A nanobody against a Thermococcus DUF2283 protein

The starting design is a 124-residue nanobody that rests its third complementarity-determining loop, CDR3, against the strands of a DUF2283 domain-containing protein from Thermococcus. Every structure and outcome here comes from computation, with no binding measured.

Target sequence, possibly one domain of the protein: MENNVKIIDYDPLGDSLFVRIPEGEYESSVQLDDIILDMGRINSKPGVIGLEILDASKKFKISPYLLSRGVQELHAEIKIGKKEIVVSVFIRVLQRGKRKEDRMEFLASNQGLPPLNAMI

Starting nanobody: QVQLQESGGGLVQAGGSLKLSCTASGLTFSSYAMGWFRQIARKKREFVASINSDGGSTNYLDSVKGRFIISRDDAKNTLYLQMNSLKPEDTAVYYCAANARDIPSSREFRYIYWGQGTQVTVSS

Predicted structure:
């Protein structure tokens, strides 16, 4: 039961929200509409080592200012099945001392990734 | 194995110029966005400049705009940083970095591969 440190970063210029496991060994990236998955290895095992959400302020209806300063939590569950990929994202931001939460689900066709379930 | 190796650092007088190089191996250099970062003593590493794979998109730290020029030579697998009108505030260790995606980001955590750094010292 290893707890991997993760990095959460928002780029206001590109309006993208990024999560990365720094010790992961990068192998490839797959873009699924407005989601990019970074595939690789964690302790020599296949996994998802990164996630980027494009147009994040529009997707979550959270301003770039709040995304830059106020992200409290960001979690994603990635389910790569034979035919479909489901990415379930939870975000919590702090706005004027109040917590705002949102959940989003992204669906895509699987076009050749081996089945895998991951949390990031 | 991907390796990035910086060179061209050194001691220079204020107002002077210096050109840094970063030679890449173990990757298809022409597919990568590249960046320069620097670490001033006792400060967090900061973005300096970035360039996408075809050179069509560049970004600069505001304080270096007009003085520094990022460029690349894909035939030589080499990234450059021309630094002009150097100031003592530019004293830092300069790092070359590569982003596996072709996005010339100012965000250090987008960059997967890093060099070991080269010292630039600007005396007053």
């Amino acid at each position: 039961m290893e707890n991997n440190v993760k990095i959460i970063d928002y780029d206001p210029l590109g309006d993208s929200l990024f999560v990365r496991i720094p010790e992961g060994e990068y192998e490839s990236s797959v873009q699924l509409d407005d989601i990019i998955l970074d595939m690789g290895r964690i302790n020599s095992k296949p996994g998802v080592i990164g996630l980027e959400i494009l147009d994040a302020s529009k997707k979550f209806k959270i301003s770039p200012y709040l995304l830059s300063r106020g992200v409290q939590e960001l979690h994603a569950e990635i389910k790569i099945g034979k035919k479909e990929i489901v990415v379930s994202v939870f975000i919590r931001v702090l706005q004027r001392g109040k917590r705002k939460e949102d959940r989003m689900e992204f669906l895509a066709s699987n076009q050749g990734l081996p089945p895998l379930n991951a949390m990031i | 194995q991907v390796q990035l190796q910086e060179s061209g650092g050194g001691l220079v007088q204020a107002g002077g110029s210096l050109k840094l190089s970063c030679t890449a191996s173990g990757l298809t250099f022409s597919s990568y966005a590249m960046g320069w970062f620097r670490q001033i003593a006792r400060k967090k590493r900061e973005f300096v400049a970035s360039i996408n794979s075809d050179g069509g998109s560049t970004n600069y730290l505001d304080s270096v705009k007009g003085r520094f020029i990022i460029s690349r030579d894909d035939a030589k697998n080499t990234l450059y940083l021309q630094m002009n009108s150097l100031k003592p505030e530019d004293t830092a260790v300069y790092y070359c970095a590569a982003n596996a995606r072709d996005i010339p980001s100012s965000r250090e955590f987008r960059y997967i591969y890093w060099g070991q750094g080269t010292q630039v010292t600007v005396s007053s």

Numbering is sequential along each chain, without an antibody scheme. The binder's Arg101 forms salt bridges with the target's Asp38 and Glu52 and lies against Ile36. Arg107 pairs with the target's Asp9, as does Arg110, which also reaches Glu52, Ser16 and Phe18. The binder's Ala100 and Phe109 rest on the target's Tyr26 and Ile7, respectively. All replacements below are in the binder's CDR3, and each mutant is made from and compared with the template, the best design so far.

1. What comes of changing arginine 110 to histidine and tyrosine 113 to methionine? The mutant ranks far worse and cannot be placed reliably on the target. Arg110 bridges the target's Asp9 and Glu52, hydrogen-bonds to Ser16 and lies on Phe18, while Tyr113 has no lasting contact. Shorter, mostly neutral histidine probably cannot serve that acidic site, though the replacements are not separated.

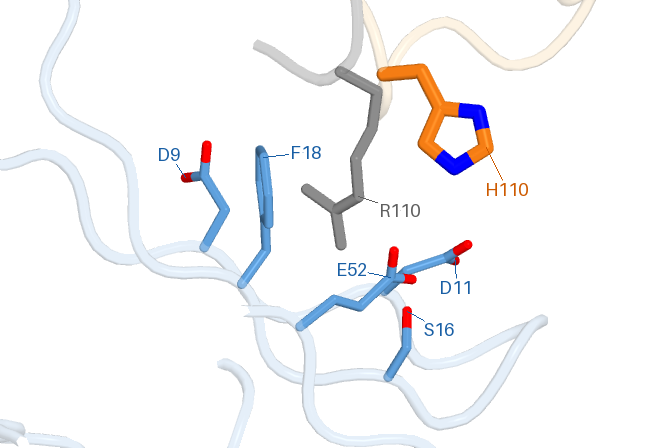
Arginine 110 to histidine near the target's Asp9, Ser16, Phe18 and Glu52, with the old side chain gray, the new one orange and target residues blue. In every panel, a dashed line is a polar contact in that particular model; the description keeps to bonds found in a majority of the models.

2. How does arginine 107 to lysine fare? It comes out behind in the prediction, with an uncertain binding position. Besides pairing with the target's Asp9, Arg107 hydrogen-bonds to the Tyr10 backbone and leans on Asp11. Lysine keeps the charge, so the shape and hydrogen bonding of the side chain's tip seem to matter.

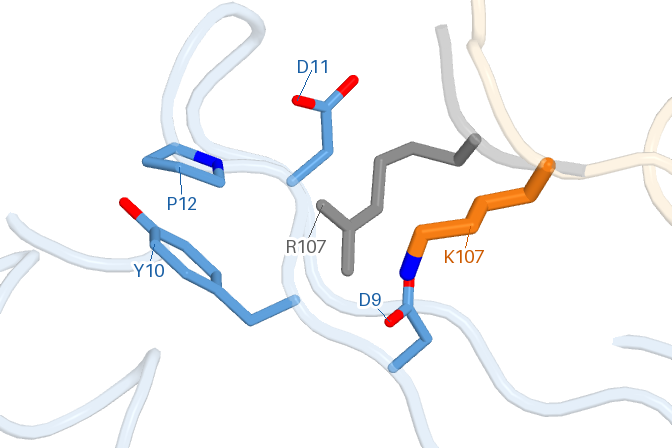
Arginine 107 to lysine beside the target's Asp9, Tyr10 and Asp11.

3. What about arginine 101 to lysine, phenylalanine 109 to isoleucine and arginine 110 to serine? Together they bring a large predicted loss, and no dependable pose emerges. The old side chains hold the target's Asp38, Ile7, Asp9 and Glu52. Serine cannot form salt bridges, and lysine offers fewer hydrogen-bond donors than arginine, but the blame cannot be apportioned.

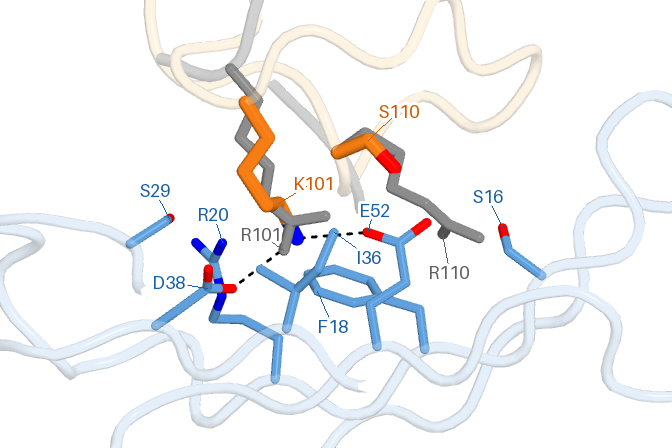
Arginine 101 to lysine and arginine 110 to serine, with the target's Ser16, Phe18, Asp38 and Glu52.

4. What does proline 104 to glycine do? This mutant scores above the template and takes its place. Neither residue holds the target steadily, but other contacts appear: Arg101 hydrogen-bonds to the target's Ser29, Arg107 settles against Asp9, and Arg110 bonds to the Asp9 backbone. Exchanging rigid proline for flexible glycine may let the loop seat its arginines more closely.

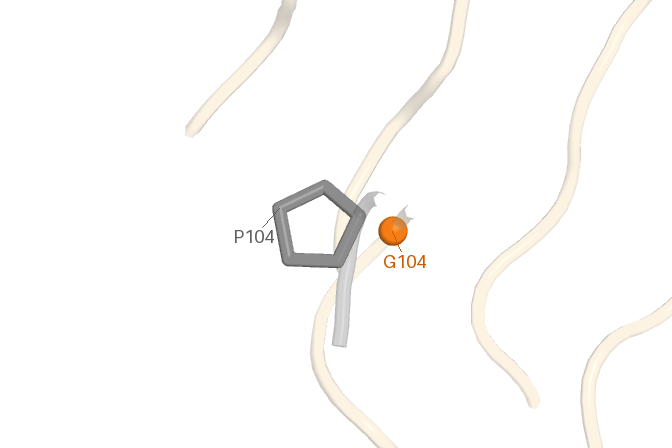
Proline 104 to glycine, with no target residue close enough to draw.

5. How do arginine 107 to leucine, tyrosine 111 to asparagine and tyrosine 113 to asparagine combine? The mutant is expected to be a much weaker binder, and its placement is unclear. Leucine's side chain can supply neither the salt bridge to the target's Asp9 nor the hydrogen bond to Tyr10. The tyrosines only graze the target's Arg20 and Tyr26, though their removal may contribute.

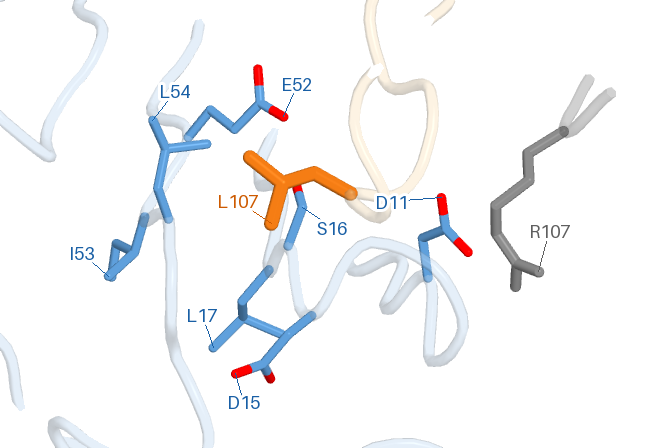
Arginine 107 to leucine, overlaid on the earlier design's pose, with the target's Asp11, Ser16 and Glu52.

6. What follows from arginine 107 to histidine? The mutant falls far behind in the prediction. His107 still lies against the target's Asp9 and Asp11 and hydrogen-bonds to Asp9, but the salt bridge and the Tyr10 bond disappear. Arg110 also loses its bond to the Asp9 backbone. In this loop, histidine appears to make up only part of what arginine provides.

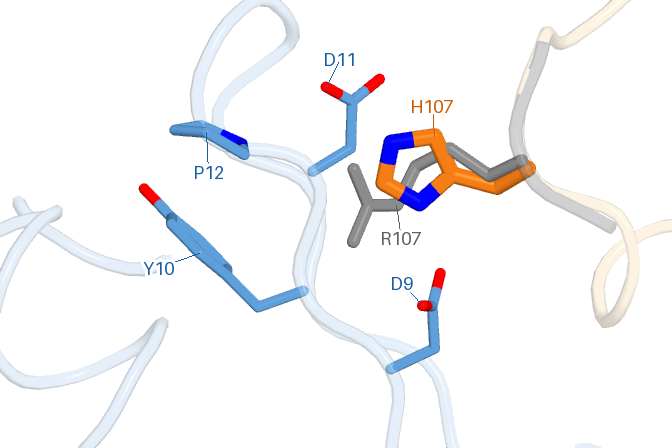
Arginine 107 to histidine beside the target's Asp9, Tyr10 and Asp11.

7. What is the effect of isoleucine 103 to leucine? It ranks far worse, without a trustworthy pose. Ile103 has no persistent contact with the target, so the contacts do not explain this. Moving the side chain's branch point might alter the shape of this particular loop.

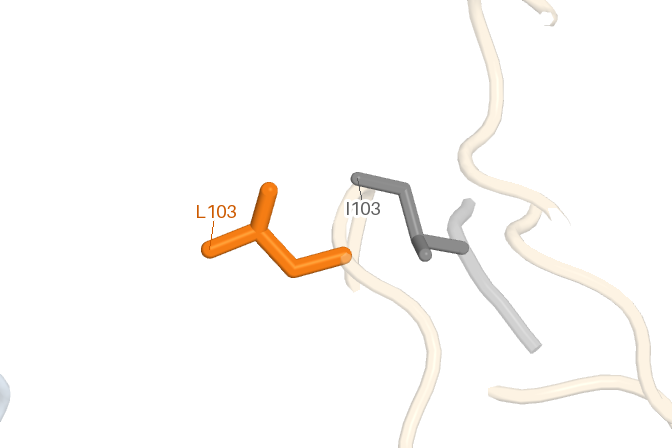
Isoleucine 103 to leucine, with no target residue within drawing range.

8. How does arginine 110 to lysine compare? The predicted loss is large, and the binder finds no reliable position. Arg110 pairs with the target's Asp9 and Glu52, bonds to Ser16 and the Asp9 backbone, and covers Phe18. Its flat guanidinium group can donate hydrogen bonds in several directions, an arrangement that lysine, like histidine and serine, probably cannot reproduce.

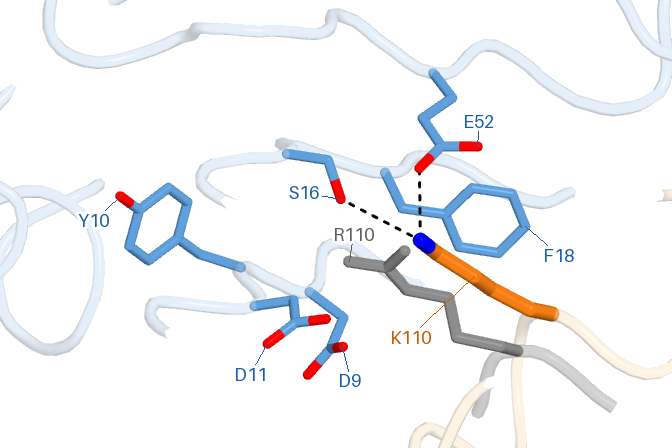
Arginine 110 to lysine among the target's Asp9, Ser16, Phe18 and Glu52.

9. What happens with phenylalanine 109 to isoleucine and tyrosine 113 to valine? The pair scores below the template. Ile109 keeps phenylalanine's contacts with the target's Ile7 and Asp9, while Val113 gives up a faint touch on Tyr26. Arg107 no longer presses against Asp9, and Arg110 loses its bond to that residue's backbone. Either smaller side chain could be loosening the loop's fit.

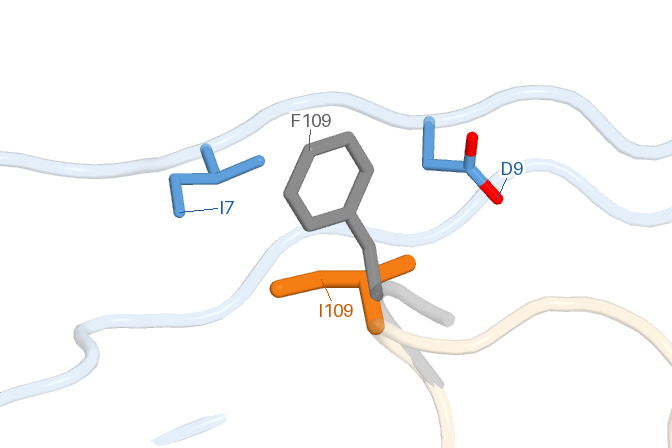
Phenylalanine 109 to isoleucine next to the target's Ile7 and Asp9.

10. Where do glycine 104 to proline and isoleucine 112 to aspartate lead? The mutant ranks far worse, with its docking unresolved. Proline undoes the earlier favorable replacement. Ile112 lies against the target's Arg20 and Tyr26, and although aspartate could in principle pair with arginine, it offers little nonpolar surface for the tyrosine ring. Both changes may carry a cost.

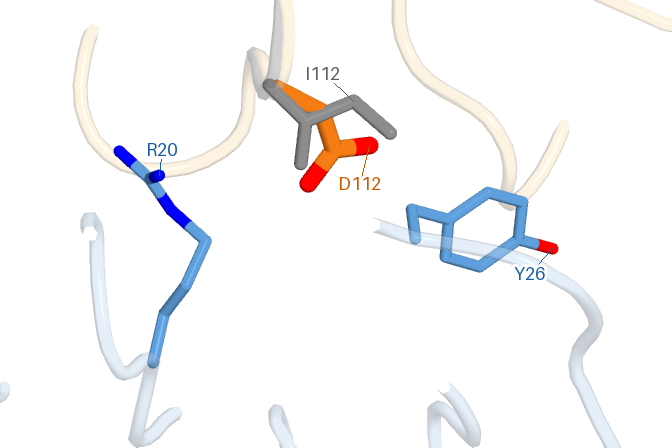
Isoleucine 112 to aspartate, overlaid on the earlier design's pose, with the target's Arg20 and Tyr26.

11. What results from alanine 100 to leucine and serine 106 to glycine? The mutant comes out ahead in the prediction and becomes the template. Leu100 keeps alanine's contact with the target's Tyr26 and extends to Asp38, plausibly filling spare room. Position 106 makes no regular contact before or after, but glycine could help the loop bend, so neither replacement earns sole credit.

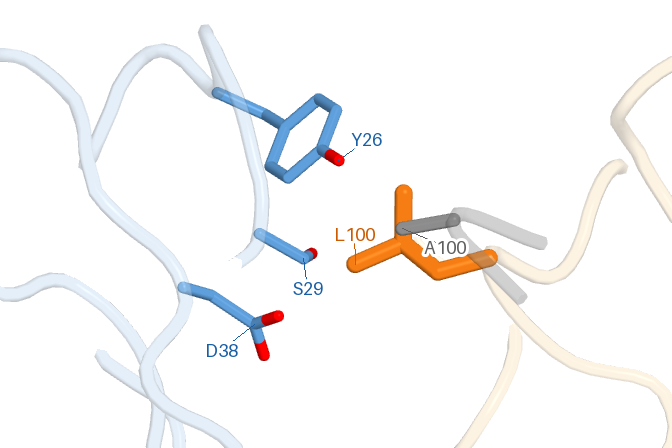
Alanine 100 to leucine near the target's Tyr26, Ser29 and Asp38.

12. How does arginine 107 to histidine do in this template? It scores far below it. Histidine again hydrogen-bonds to the target's Asp9 and stays against Asp11, but forfeits the salt bridge and the Tyr10 bond. Phe109 also slips off Asp9. Leu100 and Gly106 evidently do not compensate.

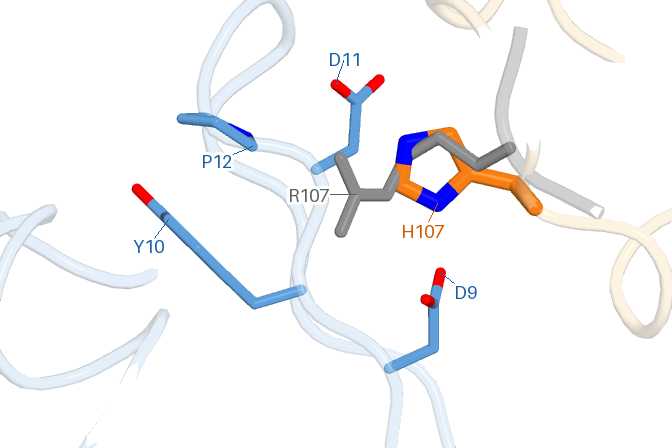
Arginine 107 to histidine with the target's Asp9, Tyr10, Asp11 and Pro12.

13. What of glycine 104 to tyrosine, arginine 107 to lysine and tyrosine 113 to proline? A much weaker binder is expected, and the pose is indeterminate. Gly104 now hydrogen-bonds through its backbone to the target's Asp11, a fit that bulky tyrosine might obstruct. Lys107 has already ranked worse alone, and proline may distort the base of the loop, where Tyr113 brushes the target's Tyr26. Any of these could be responsible.

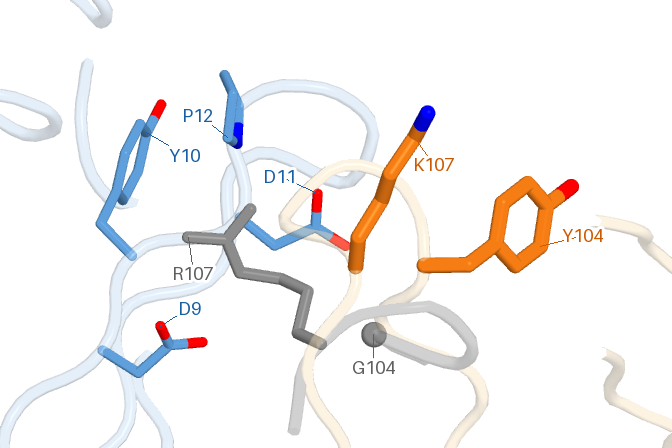
Arginine 107 to lysine and glycine 104 to tyrosine, overlaid on the earlier design's pose, with the target's Asp9, Tyr10 and Asp11.

14. How do phenylalanine 109 to leucine, tyrosine 111 to glutamate and isoleucine 112 to glutamine turn out? They bring a large predicted loss and no settled placement. Phe109 rests on the target's Ile7 and Asp9, Tyr111 skims Arg20, and Ile112 sits against Arg20 and Tyr26. Making this stretch smaller or more polar probably weakens its packing, though no single replacement is isolated.

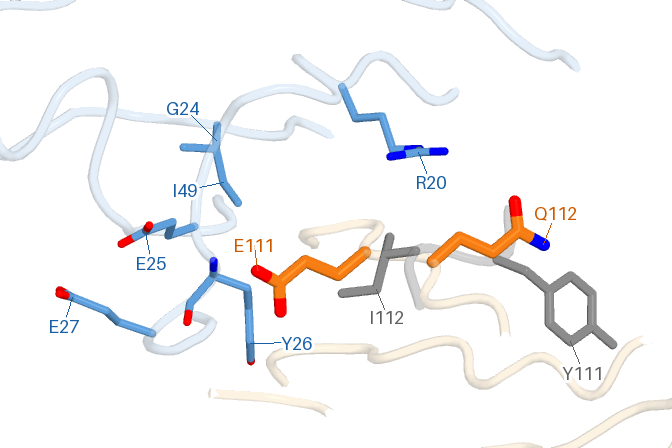
Isoleucine 112 to glutamine and tyrosine 111 to glutamate, overlaid on the earlier design's pose, with the target's Arg20, Glu25 and Tyr26.

15. What does leucine 100 to lysine bring? The mutant lands far behind in the prediction. Leucine lies against the target's Tyr26 and Asp38, whereas lysine holds neither. Phe109 also loses the target's Asp9, and Ile112 loses Arg20. Despite the nearby acid, this site seems to prefer a nonpolar side chain to a positive charge.

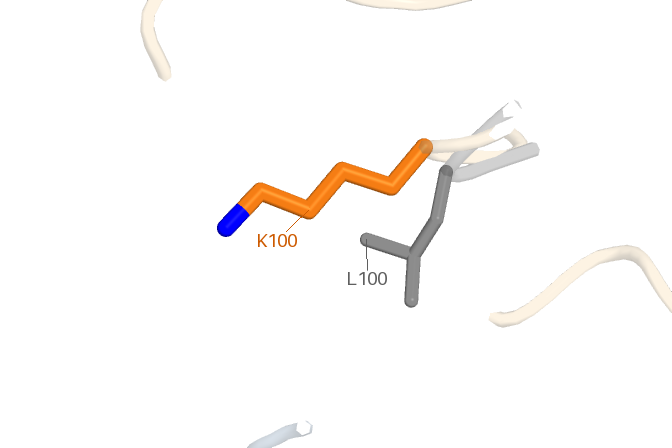
Leucine 100 to lysine, with the old binder overlaid on the new pose and no target residue close enough to draw.

16. What comes of asparagine 99 to alanine, isoleucine 103 to leucine and arginine 107 to histidine? The combination ranks better and becomes the template. Position 99 has no sustained contact either way. Ile103 grazes the target's Asp11, Ser16, Glu52 and Leu54, while Leu103 grazes Asp11 and Leu13. His107 gives up the salt bridge and the Tyr10 bond but now hydrogen-bonds to Asp11 as well as Asp9. Arg110 gains packing against Asp9 as Phe109 loses it. Leu103 and His107 each ranked far worse alone in earlier templates, so the predicted gain seems to depend on context, perhaps a subtly reshaped loop. Ala99 is never tested by itself.

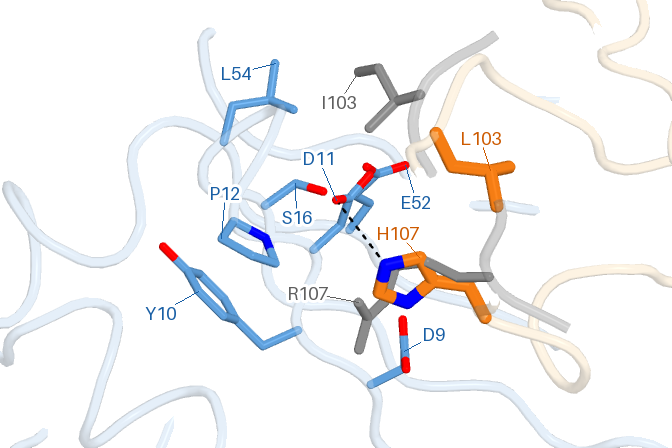
Arginine 107 to histidine and isoleucine 103 to leucine, with the target's Asp9, Asp11, Ser16 and Glu52.

This last mutant is the best overall. It carries Ala99, Leu100, Leu103, Gly104, Gly106 and His107, ranks far better than the start, and has a confidently predicted interface.

Final nanobody: QVQLQESGGGLVQAGGSLKLSCTASGLTFSSYAMGWFRQIARKKREFVASINSDGGSTNYLDSVKGRFIISRDDAKNTLYLQMNSLKPEDTAVYYCAAALRDLGSGHEFRYIYWGQGTQVTVSS

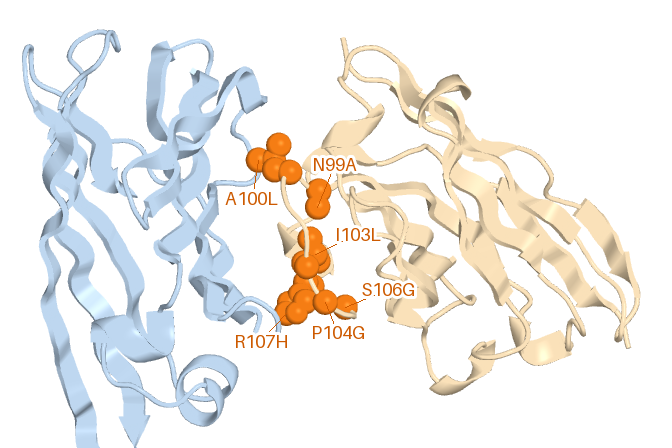
The final complex, with the target pale blue, the binder pale orange and side chains that differ from the start as orange spheres.

What does this target want from a binder? The predictions favor arginines facing its acidic strands: Arg110 for the target's Asp9, Glu52, Ser16 and Phe18, and Arg101 for Asp38, Glu52 and Ser29, although position 101 is never varied alone. Position 107 needs hydrogen-bonding partners for the target's Asp9 and Asp11. Arginine suits it in the earlier templates, and histidine is favored only alongside Ala99 and Leu103.

Around these polar contacts, the predictions favor nonpolar packing, with Leu100 and Ile112 against the target's Tyr26 and Phe109 against Ile7. They also favor glycine at 104, whose backbone bonds to the target's Asp11, while the backbones of Phe109 and Tyr111 bond to Arg20 in the final design. They argue against substituting lysine at 107 or 110, placing lysine at 100 or restoring proline at 104, and, less directly, against polar residues at 112.